# An antibody Fv against an acyl carrier protein

The starting design was an antibody Fv that lay across helices and adjoining loops of an acyl carrier protein from unclassified Roseateles. All structures and binding effects described here were computed, not measured.

Target: MSTTTTEISQTLKTCLSGLAQGGAEVDLVNEDTNLFDVGIDSMNMTELVLRIEERFGLMLMPEELSADLFTRYGRLVDFVQRKLTHE

Starting design: VH: QVQLQESGPGLVKPSETLSLTCTVSGYSISSGGSWGWIRQPPGKGLEWIGSIYNNWLIIYNPSLKTRVTISVDTSKNQFSLKLSSVTAADTAVYYCARVYDTYDSDTGSGSVYFDIWGQGTMVTVSS VL: QSALTQPPSASGSPGQSVTISCTGTSSDIGRYNYVSWYQQHPGKAPKLMIYEVSKRPSGVPDRFSGSKSGNTASLTVSGLQAEDEADYYCSSYARISLLVFGGGTKLTVL

Here is the predicted structure of the unmutated complex.
């Protein structure tokens, strides 16, 4: 597991691109950002989760995905880091 | 005893929207749970359409995602399927089902499967 | 990588054992244990018979058993009875957006 928190965040921001109402909004995302406030919703959640699985090579179980992972961006970064260390 | 029942028109014209509702009895959707739609063309196999997990996370089969919408109405204890721009290829029996999903982070064990199914409703796409 | 291959048919005589295979890839069945089997009689909804490769829900007789080796999962029906004549579908979950069914196997009881 050689992926740093900074690298995870950079990759997550590429996953958000085009979903969160444009690239400028993605650049403003920080660890306290609520992703539902920047355009992520039930309509584009499928694409977001699929991108996360593809870019990180992960398998995500629905039960481990709670809405609060997306209410604070730092929580999502930490979640991905834990999944990568347990692969 | 949890039971699921599909309802909706059995005949839909090409290019229109197929709309189905699944009524859940014996369980309150507002308490959580996960629900899915599966279809089966006549004489053919099963195809997963999409699921709503825990009343919030909606995931679609990528082959259908541009045309499909799944929604929940907790006040009516129902979840619904809309499939737009239908063609004859969308003729099938449509099933709603309960999705059972579990995950134990300590062991990495889990499951995703359909444990309770509705009886199915035939939808024909024809002029 | 999303397709699961099953033989189109299988058969056996009453009292015998029949095994139905379900072949995927190293990225689904070969990697994860999220394999289920469904029985479907004509005109009826599928019924869950096996989950997590080998577990039986309550009410499913122990003559239905599941296993896997490599990229292939197997459903074995022992003590074959006339009522076991049905279509059988495997399914695999490898990614949140990839819940996939096999093509189905028609089991005939001779």
């Amino acid at each position: 597991m050689s992926t740093t928190t900074t690298e995870i965040s950079q990759t997550l921001k590429t996953c958000l691109s085009g979903l969160a109402q444009g690239g400028a909004e993605v650049d403003l995302v920080n660890e306290d950002t609520n992703l539902f406030d920047v355009g992520i919703d039930s309509m584009n959640m499928t694409e977001l989760v699929l991108r996360i699985e593809e870019r990180f090579g992960l398998m995500l179980m629905p039960e481990e995905l709670s809405a609060d992972l997306f209410t604070r961006y730092g929580r999502l970064v930490d979640f991905v880091q834990r999944k990568l260390t347990h692969e | 005893q949890v039971q699921l029942q599909e309802s909706g028109p059995g005949l839909v014209k090409p290019s229109e929207t197929l709309s189905l509702t699944c009524t859940v009895s014996g369980y309150s959707i507002s308490s959580g749970g996960s629900w899915g739609w599966i279809r089966q063309p006549p004489g053919k196999g099963l195809e997963w359409i999409g699921s709503i997990y825990n009343n919030w996370l909606i995931i679609y089969n990528p082959s259908l995602k541009t045309r499909v919408t799944i929604s929940v109405d907790t006040s009516k204890n129902q979840f619904s399927l809309k499939l737009s721009s239908v063609t004859a290829a969308d003729t099938a029996v449509y099933y709603c089902a309960r999705v059972y999903d579990t995950y134990d982070s300590d062991t990495g064990s889990g499951s995703v499967y359909f444990d309770i199914w509705g009886q199915g409703t035939m939808v024909t796409v024809s002029s | 990588q999303s397709a699961l291959t099953q033989p189109p048919s299988a058969s056996g005589s009453p009292g015998q054992s029949v095994t139905i295979s379900c072949t995927g890839t190293s990225s689904d069945i070969g990697r994860y244990n999220y394999v289920s089997w469904y029985q479907q009689h004509p005109g009826k909804a599928p019924k869950l018979m096996i989950y997590e490769v080998s577990k039986r829900p309550s009410g499913v007789p122990d003559r239905f058993s599941g296993s896997k080796s490599g990229n292939t999962a197997s459903l074995t029906v022992s003590g074959l009875q006339a009522e076991d004549e049905a279509d059988y579908y495997c399914s695999s979950y490898a990614r949140i957006s990839l819940l996939v069914f096999g093509g189905g196997t028609k089991l005939t009881v001779l």

Numbering runs sequentially along each chain rather than by an antibody scheme. Binder residues carry a VH or VL label, and unlabelled residues belong to the target.

In CDR-H2, VH Trp56 rested against Met45, Leu65, Ser66, Ala67 and Phe70. CDR-H3 covered the stretch from Met61 to Glu64, while the light chain met Val49, Glu53 and Met59 to Pro62. Each variant was built on, and compared with, the best design up to that point, called the working design.

## The heavy chain around Pro62 and Glu63

The first swap was VH D101S. The aspartate touched Pro62 and hydrogen-bonded to the backbone of Glu63, close to that residue's negative charge. Predicted binding was stronger, and the swap was kept. The serine hydrogen-bonded to Glu63, as did VH Asn54, although VH Tyr103 lost its backbone bond there. A neutral hydroxyl probably relieved repulsion while preserving a polar contact.

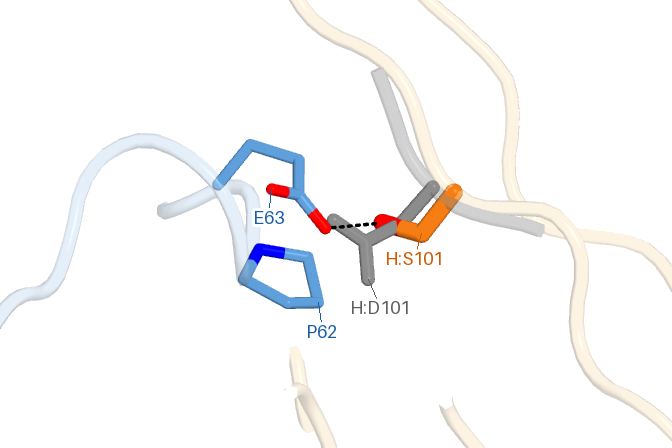
VH D101S beside Pro62 and Glu63, with the old side chain gray, the new one orange and target residues blue. The close-ups each come from a single predicted structure, whose polar contacts are dashed; the discussion ignores those that don't recur across predictions.

VH Y53P and I59A came together, replacing a tyrosine against Pro62 and an isoleucine against Thr46. Computed binding went down sharply, and the complex could not be placed reliably. Lost side-chain bulk or a proline-distorted loop might have been responsible.

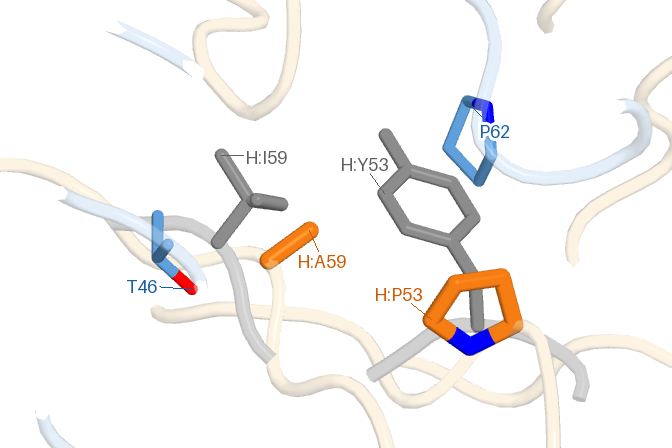
VH Y53P and I59A, shown with Thr46 and Pro62.

VH Y103K replaced a ring lying against Met61 and Glu64. It was predicted to be tolerated, with no real gain, and was not kept. The lysine lay along Met61 and Glu63, suggesting that its carbon chain could stand in for the ring.

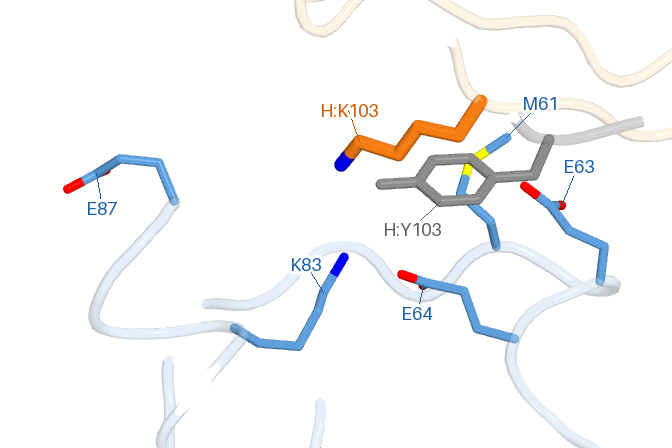
VH Y103K with Met61, Glu63 and Glu64.

The next variant combined VH N54G, I58Y and S111K with VL Y34W. VH Asn54 had bonded to Glu63, VH Ile58 had a backbone hydrogen bond with Thr46, VH Ser111 grazed Met61, and VL Tyr34 covered Met59 and Met61. The modelled interaction got weaker. The tryptophan kept both methionines, but the glycine and lysine made no lasting contact, and the new tyrosine met Ser42. Losing the bonds to Glu63 and Thr46 may have contributed.

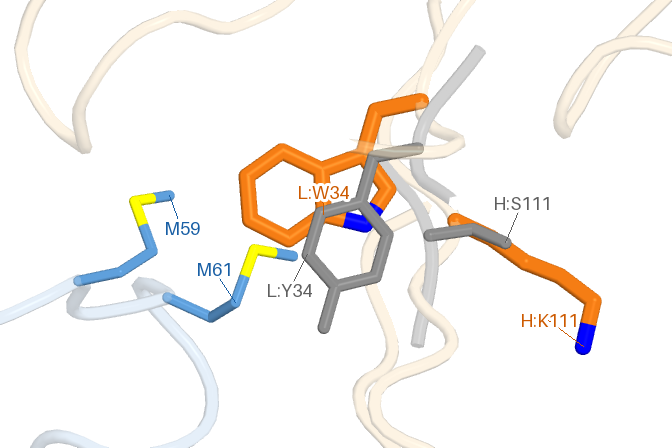
VL Y34W and VH S111K near Met59 and Met61.

## CDR-H2 at Thr46, and neighboring loops

VH I58P was paired with T102S. The isoleucine held the backbone bond with Thr46, while the threonine only brushed Met61 and Glu63. The pair was predicted to be advantageous and entered the working design. Both replacements kept those contacts. VH Asn54 switched from Glu63 to the backbones of Pro62 and Leu65, and VH Trp56 reached Phe36, while VH Ile59 eased away from Thr46 and VL Ile96 from Pro62. Proline may have stiffened CDR-H2 in a useful shape, though neither swap was tested alone.

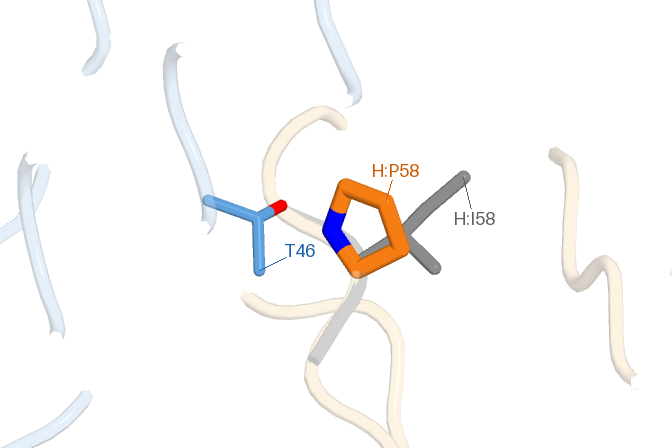
VH I58P next to Thr46.

VH P58N and S105L then replaced that proline at Thr46 and a serine skimming His86. Predicted binding was weaker. The asparagine retained the backbone bond and the leucine reached Arg82, so the contacts offered no clear explanation. Lost rigidity was one possibility.

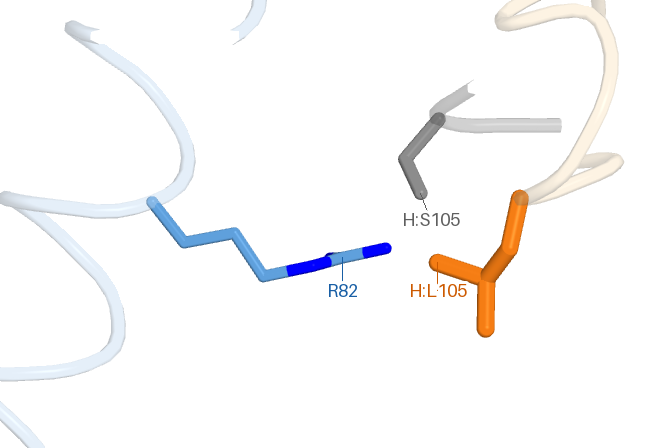
VH S105L with Arg82.

VH S34Y and I59E changed a serine without a regular target contact and an isoleucine lightly touching Thr46 and Leu50. The pair was predicted to be severely damaging, and no trustworthy binding arrangement emerged. A charge beside Leu50 could have been costly, as could crowding by the tyrosine.

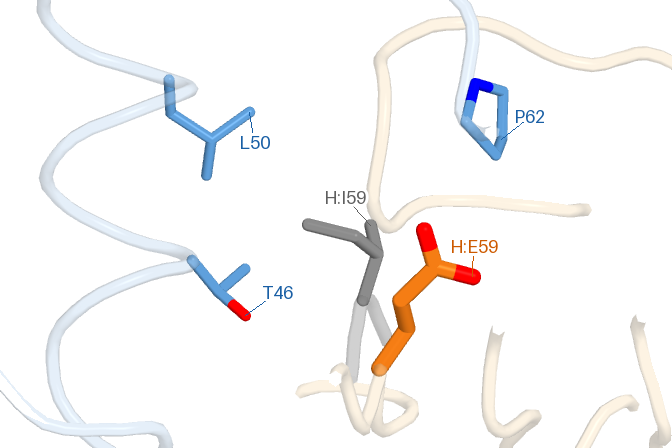
VH I59E with Thr46, Leu50 and Pro62.

Another variant carried VH Y53N, L57I and Y103R with VL A94T. VH Tyr53 had touched Pro62, VH Leu57 had met Thr46, Val49 and Leu65, and VH Tyr103 had spanned Met61, Glu63 and Glu64. VL Ala94 grazed Met59. Computed binding fell steeply. The asparagine took over the bonds from VH Asn54 to the Pro62 and Leu65 backbones, the isoleucine shifted toward Met45 and Ser66, and VH Trp56 lost Phe36. The arginine formed a salt bridge with Glu64 but approached the positive Lys83, while the threonine changed little. The new polar contacts apparently did not make up for disturbed packing.

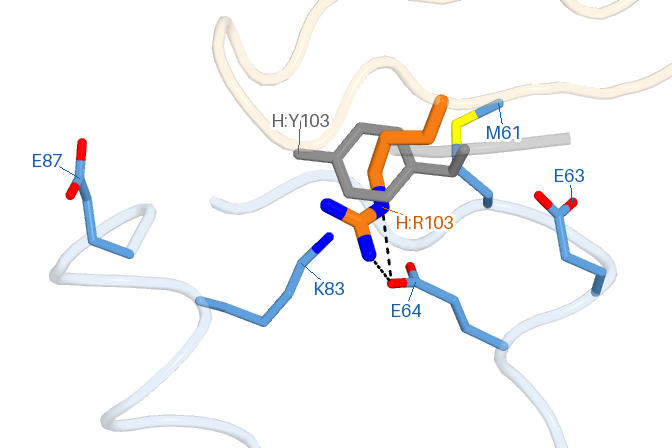
VH Y103R among Met61, Glu63, Glu64 and Lys83.

VH I59Q, on its own, altered the light contact with Thr46 and Leu50. The modelled interaction weakened. Yet the glutamine bonded to the Thr46 backbone and leaned on Leu50, and VH Lys65 gained a salt bridge with Glu47. The cost of partly burying an amide may have outweighed these additions.

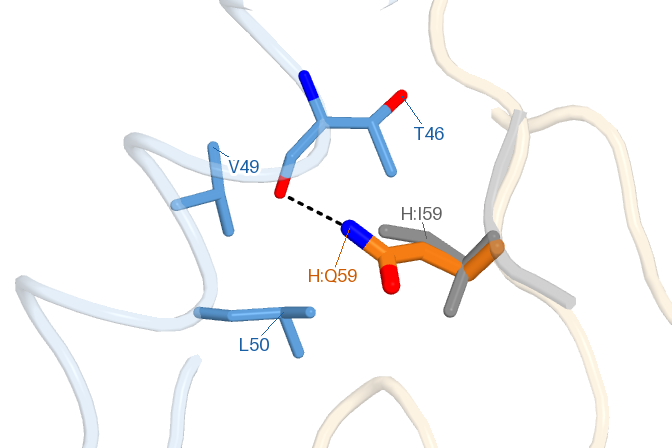
VH I59Q with Thr46, Val49 and Leu50.

## CDR-H3 and the light chain, from Glu53 to Glu64

VH Y103K was tried again, now with the tyrosine against Met61, Glu63 and Glu64 and backbone-bonded to Glu63. Predicted binding was essentially unchanged, and the tyrosine stayed. The lysine kept Met61 and the backbone bond, and formed a salt bridge with Glu87 while nearing Lys83. Attraction and repulsion may have cancelled.

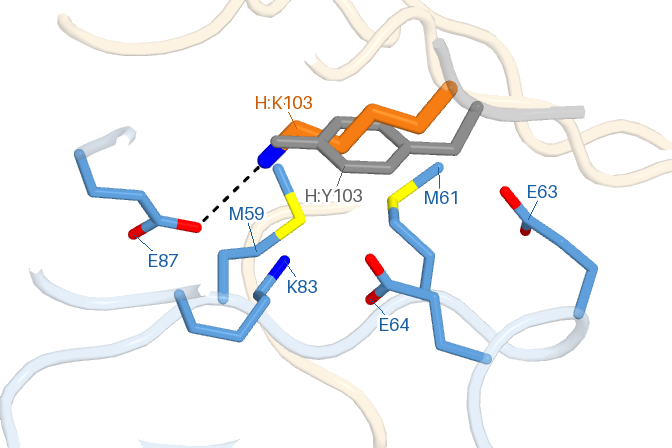
VH Y103K with Met61, Glu63, Lys83 and Glu87.

VL R95M replaced an arginine resting against Glu53. Computed binding went down by a large margin. The methionine only skimmed Glu53, Leu58 and Met59, and in the other chain VH Asn54 and VH Trp56 lost their bonds to the Leu65 backbone. VH Trp56 also left Phe36. A positive charge near Glu53 probably helped seat the whole Fv.

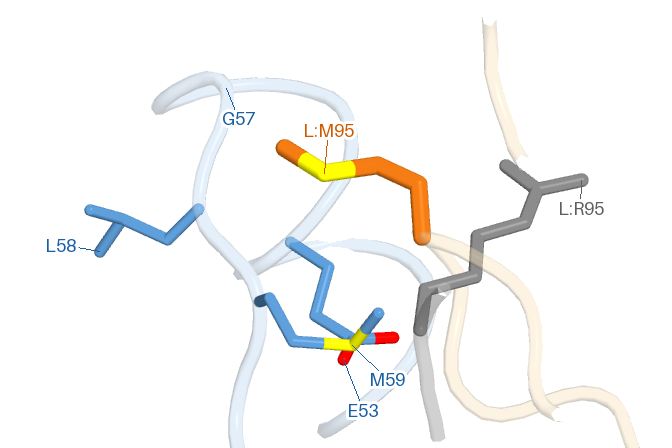
VL R95M with Glu53, Leu58 and Met59.

VH T107S changed a residue with no persistent target contact. It was predicted to be tolerated without benefit and was set aside. The serine also stayed clear of the target, which likely explained the indifference.

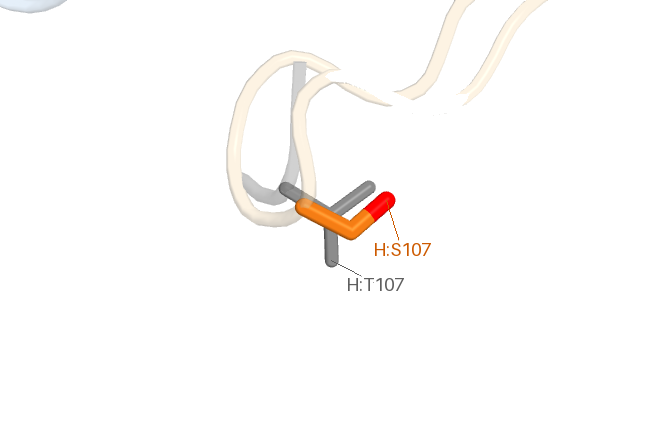
VH T107S, with no target residue close enough to be drawn.

VH S111V was combined with VL Y93M, A94F and R95N. VL Tyr93 had covered Met59 and Met61 and bonded to the Leu60 backbone, and VL Arg95 had met Glu53. VH Ser111 and VL Ala94 had grazed Met61 and Met59, respectively. Predicted binding was much weaker. The valine and phenylalanine remained peripheral, the methionine kept nonpolar contacts but lacked the Leu60 bond, and the asparagine hardly reached Glu53. The damage could not be apportioned, but it echoed the earlier loss of this arginine.

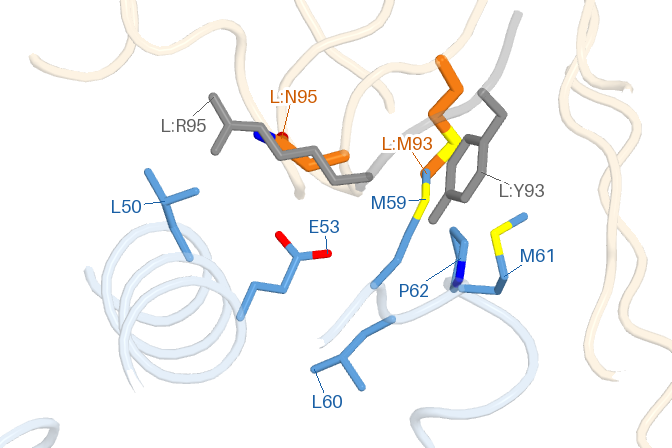
VL Y93M and R95N with Glu53, Met59, Leu60 and Met61.

VH Y53F and S101V were tested with VL Y34S and R95S. Both VH residues had touched Pro62, with the serine also bonding to the Glu63 backbone. VL Tyr34 had covered Met59 and Met61, and VL Arg95 had met Glu53. The modelled interaction got far weaker. The phenylalanine kept Pro62, but the valine touched Glu63 without a hydrogen bond. VL Ser34 lost both methionines, and VL Ser95 only brushed Glu53 and Met59. Any of these losses could have contributed.

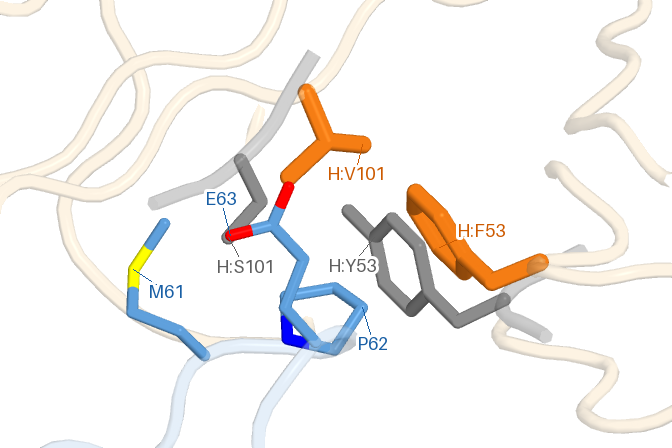
VH S101V and Y53F with Met61, Pro62 and Glu63.

VH Y103K was then joined by VL Y34L, R95K and L98S. The outgoing VH tyrosine had spanned Met61, Glu63 and Glu64, the VL tyrosine had covered Met59 and Met61, and the arginine had met Glu53. VL Leu98 had no regular target contact. Computed binding went up, and all four swaps were carried forward. VL Leu34 retained both methionines and VL Lys95 retained Glu53, while VH Lys103 touched the target only lightly and VL Ser98 stayed away. The contacts did not explain the gain. Because VH Y103K alone had been neutral, the light-chain swaps probably contributed.

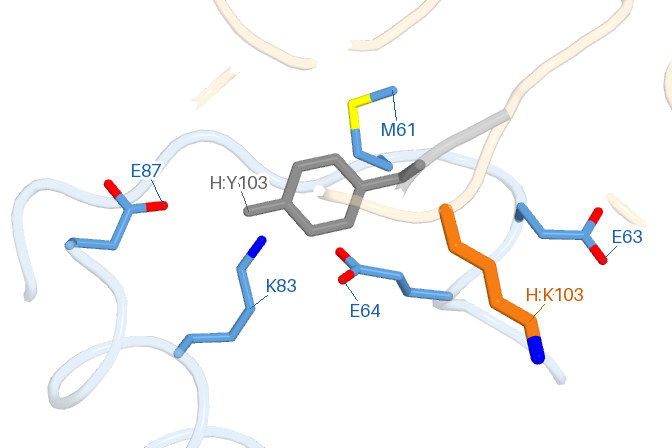
VH Y103K with Met61, Glu63 and Glu64.

VH D104Y replaced an aspartate close to the like-charged Glu64. Predicted binding stayed about level, so the aspartate remained. The tyrosine lay against Met59 and Met61 and made a backbone hydrogen bond with Glu64, which VH Lys103 now also touched. Why these contacts brought no gain was unclear.

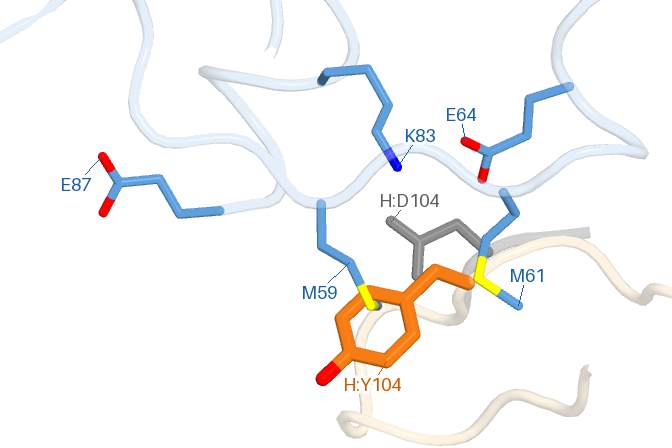
VH D104Y with Met59, Met61 and Glu64.

## The whole interface

The best design carried VH D101S, I58P, T102S and Y103K with VL Y34L, R95K and L98S. Its interface was modelled with confidence, and its predicted binding was far stronger than at the start.

Final design: VH: QVQLQESGPGLVKPSETLSLTCTVSGYSISSGGSWGWIRQPPGKGLEWIGSIYNNWLPIYNPSLKTRVTISVDTSKNQFSLKLSSVTAADTAVYYCARVYSSKDSDTGSGSVYFDIWGQGTMVTVSS VL: QSALTQPPSASGSPGQSVTISCTGTSSDIGRYNLVSWYQQHPGKAPKLMIYEVSKRPSGVPDRFSGSKSGNTASLTVSGLQAEDEADYYCSSYAKISSLVFGGGTKLTVL

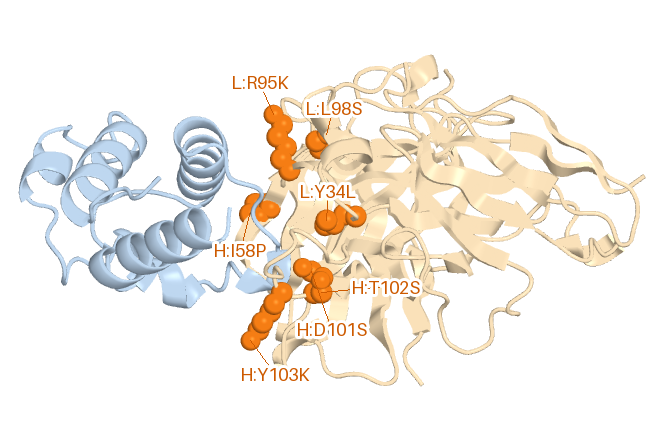
The final complex, with the target pale blue, the binder pale orange and side chains that differ from the start as orange spheres.

The predictions favored nonpolar cover for the target's hydrophobic surface: VH Trp56 against Phe36, Met45 and Phe70, VH Leu57 and VL Ile96 at Val49, and VH Tyr53 and VH Val112 at Pro62. Met59 and Met61 were covered by VL Tyr32, VL Leu34 and VL Tyr93, and VL position 34 did not need a ring. VH Trp56, VH Val112, VL Tyr32 and VL Ile96 were never varied, so their roles rested on contacts alone.

Among polar contacts, the predictions favored a small neutral hydrogen-bonding residue at VH 101 beside Glu63, and a long positive side chain at VL 95 beside Glu53. The best design also had VH Pro58 at Thr46, and bonds to the target's backbone from VH Asn54 and VL Tyr93. VH positions 103, 104 and 107 accepted single swaps with little effect. The predictions argued against an acid at VH 101, a neutral residue at VL 95 and a polar replacement for VH Ile59. Small replacements for VH Tyr53 were also suspect, though they were tested only in combination.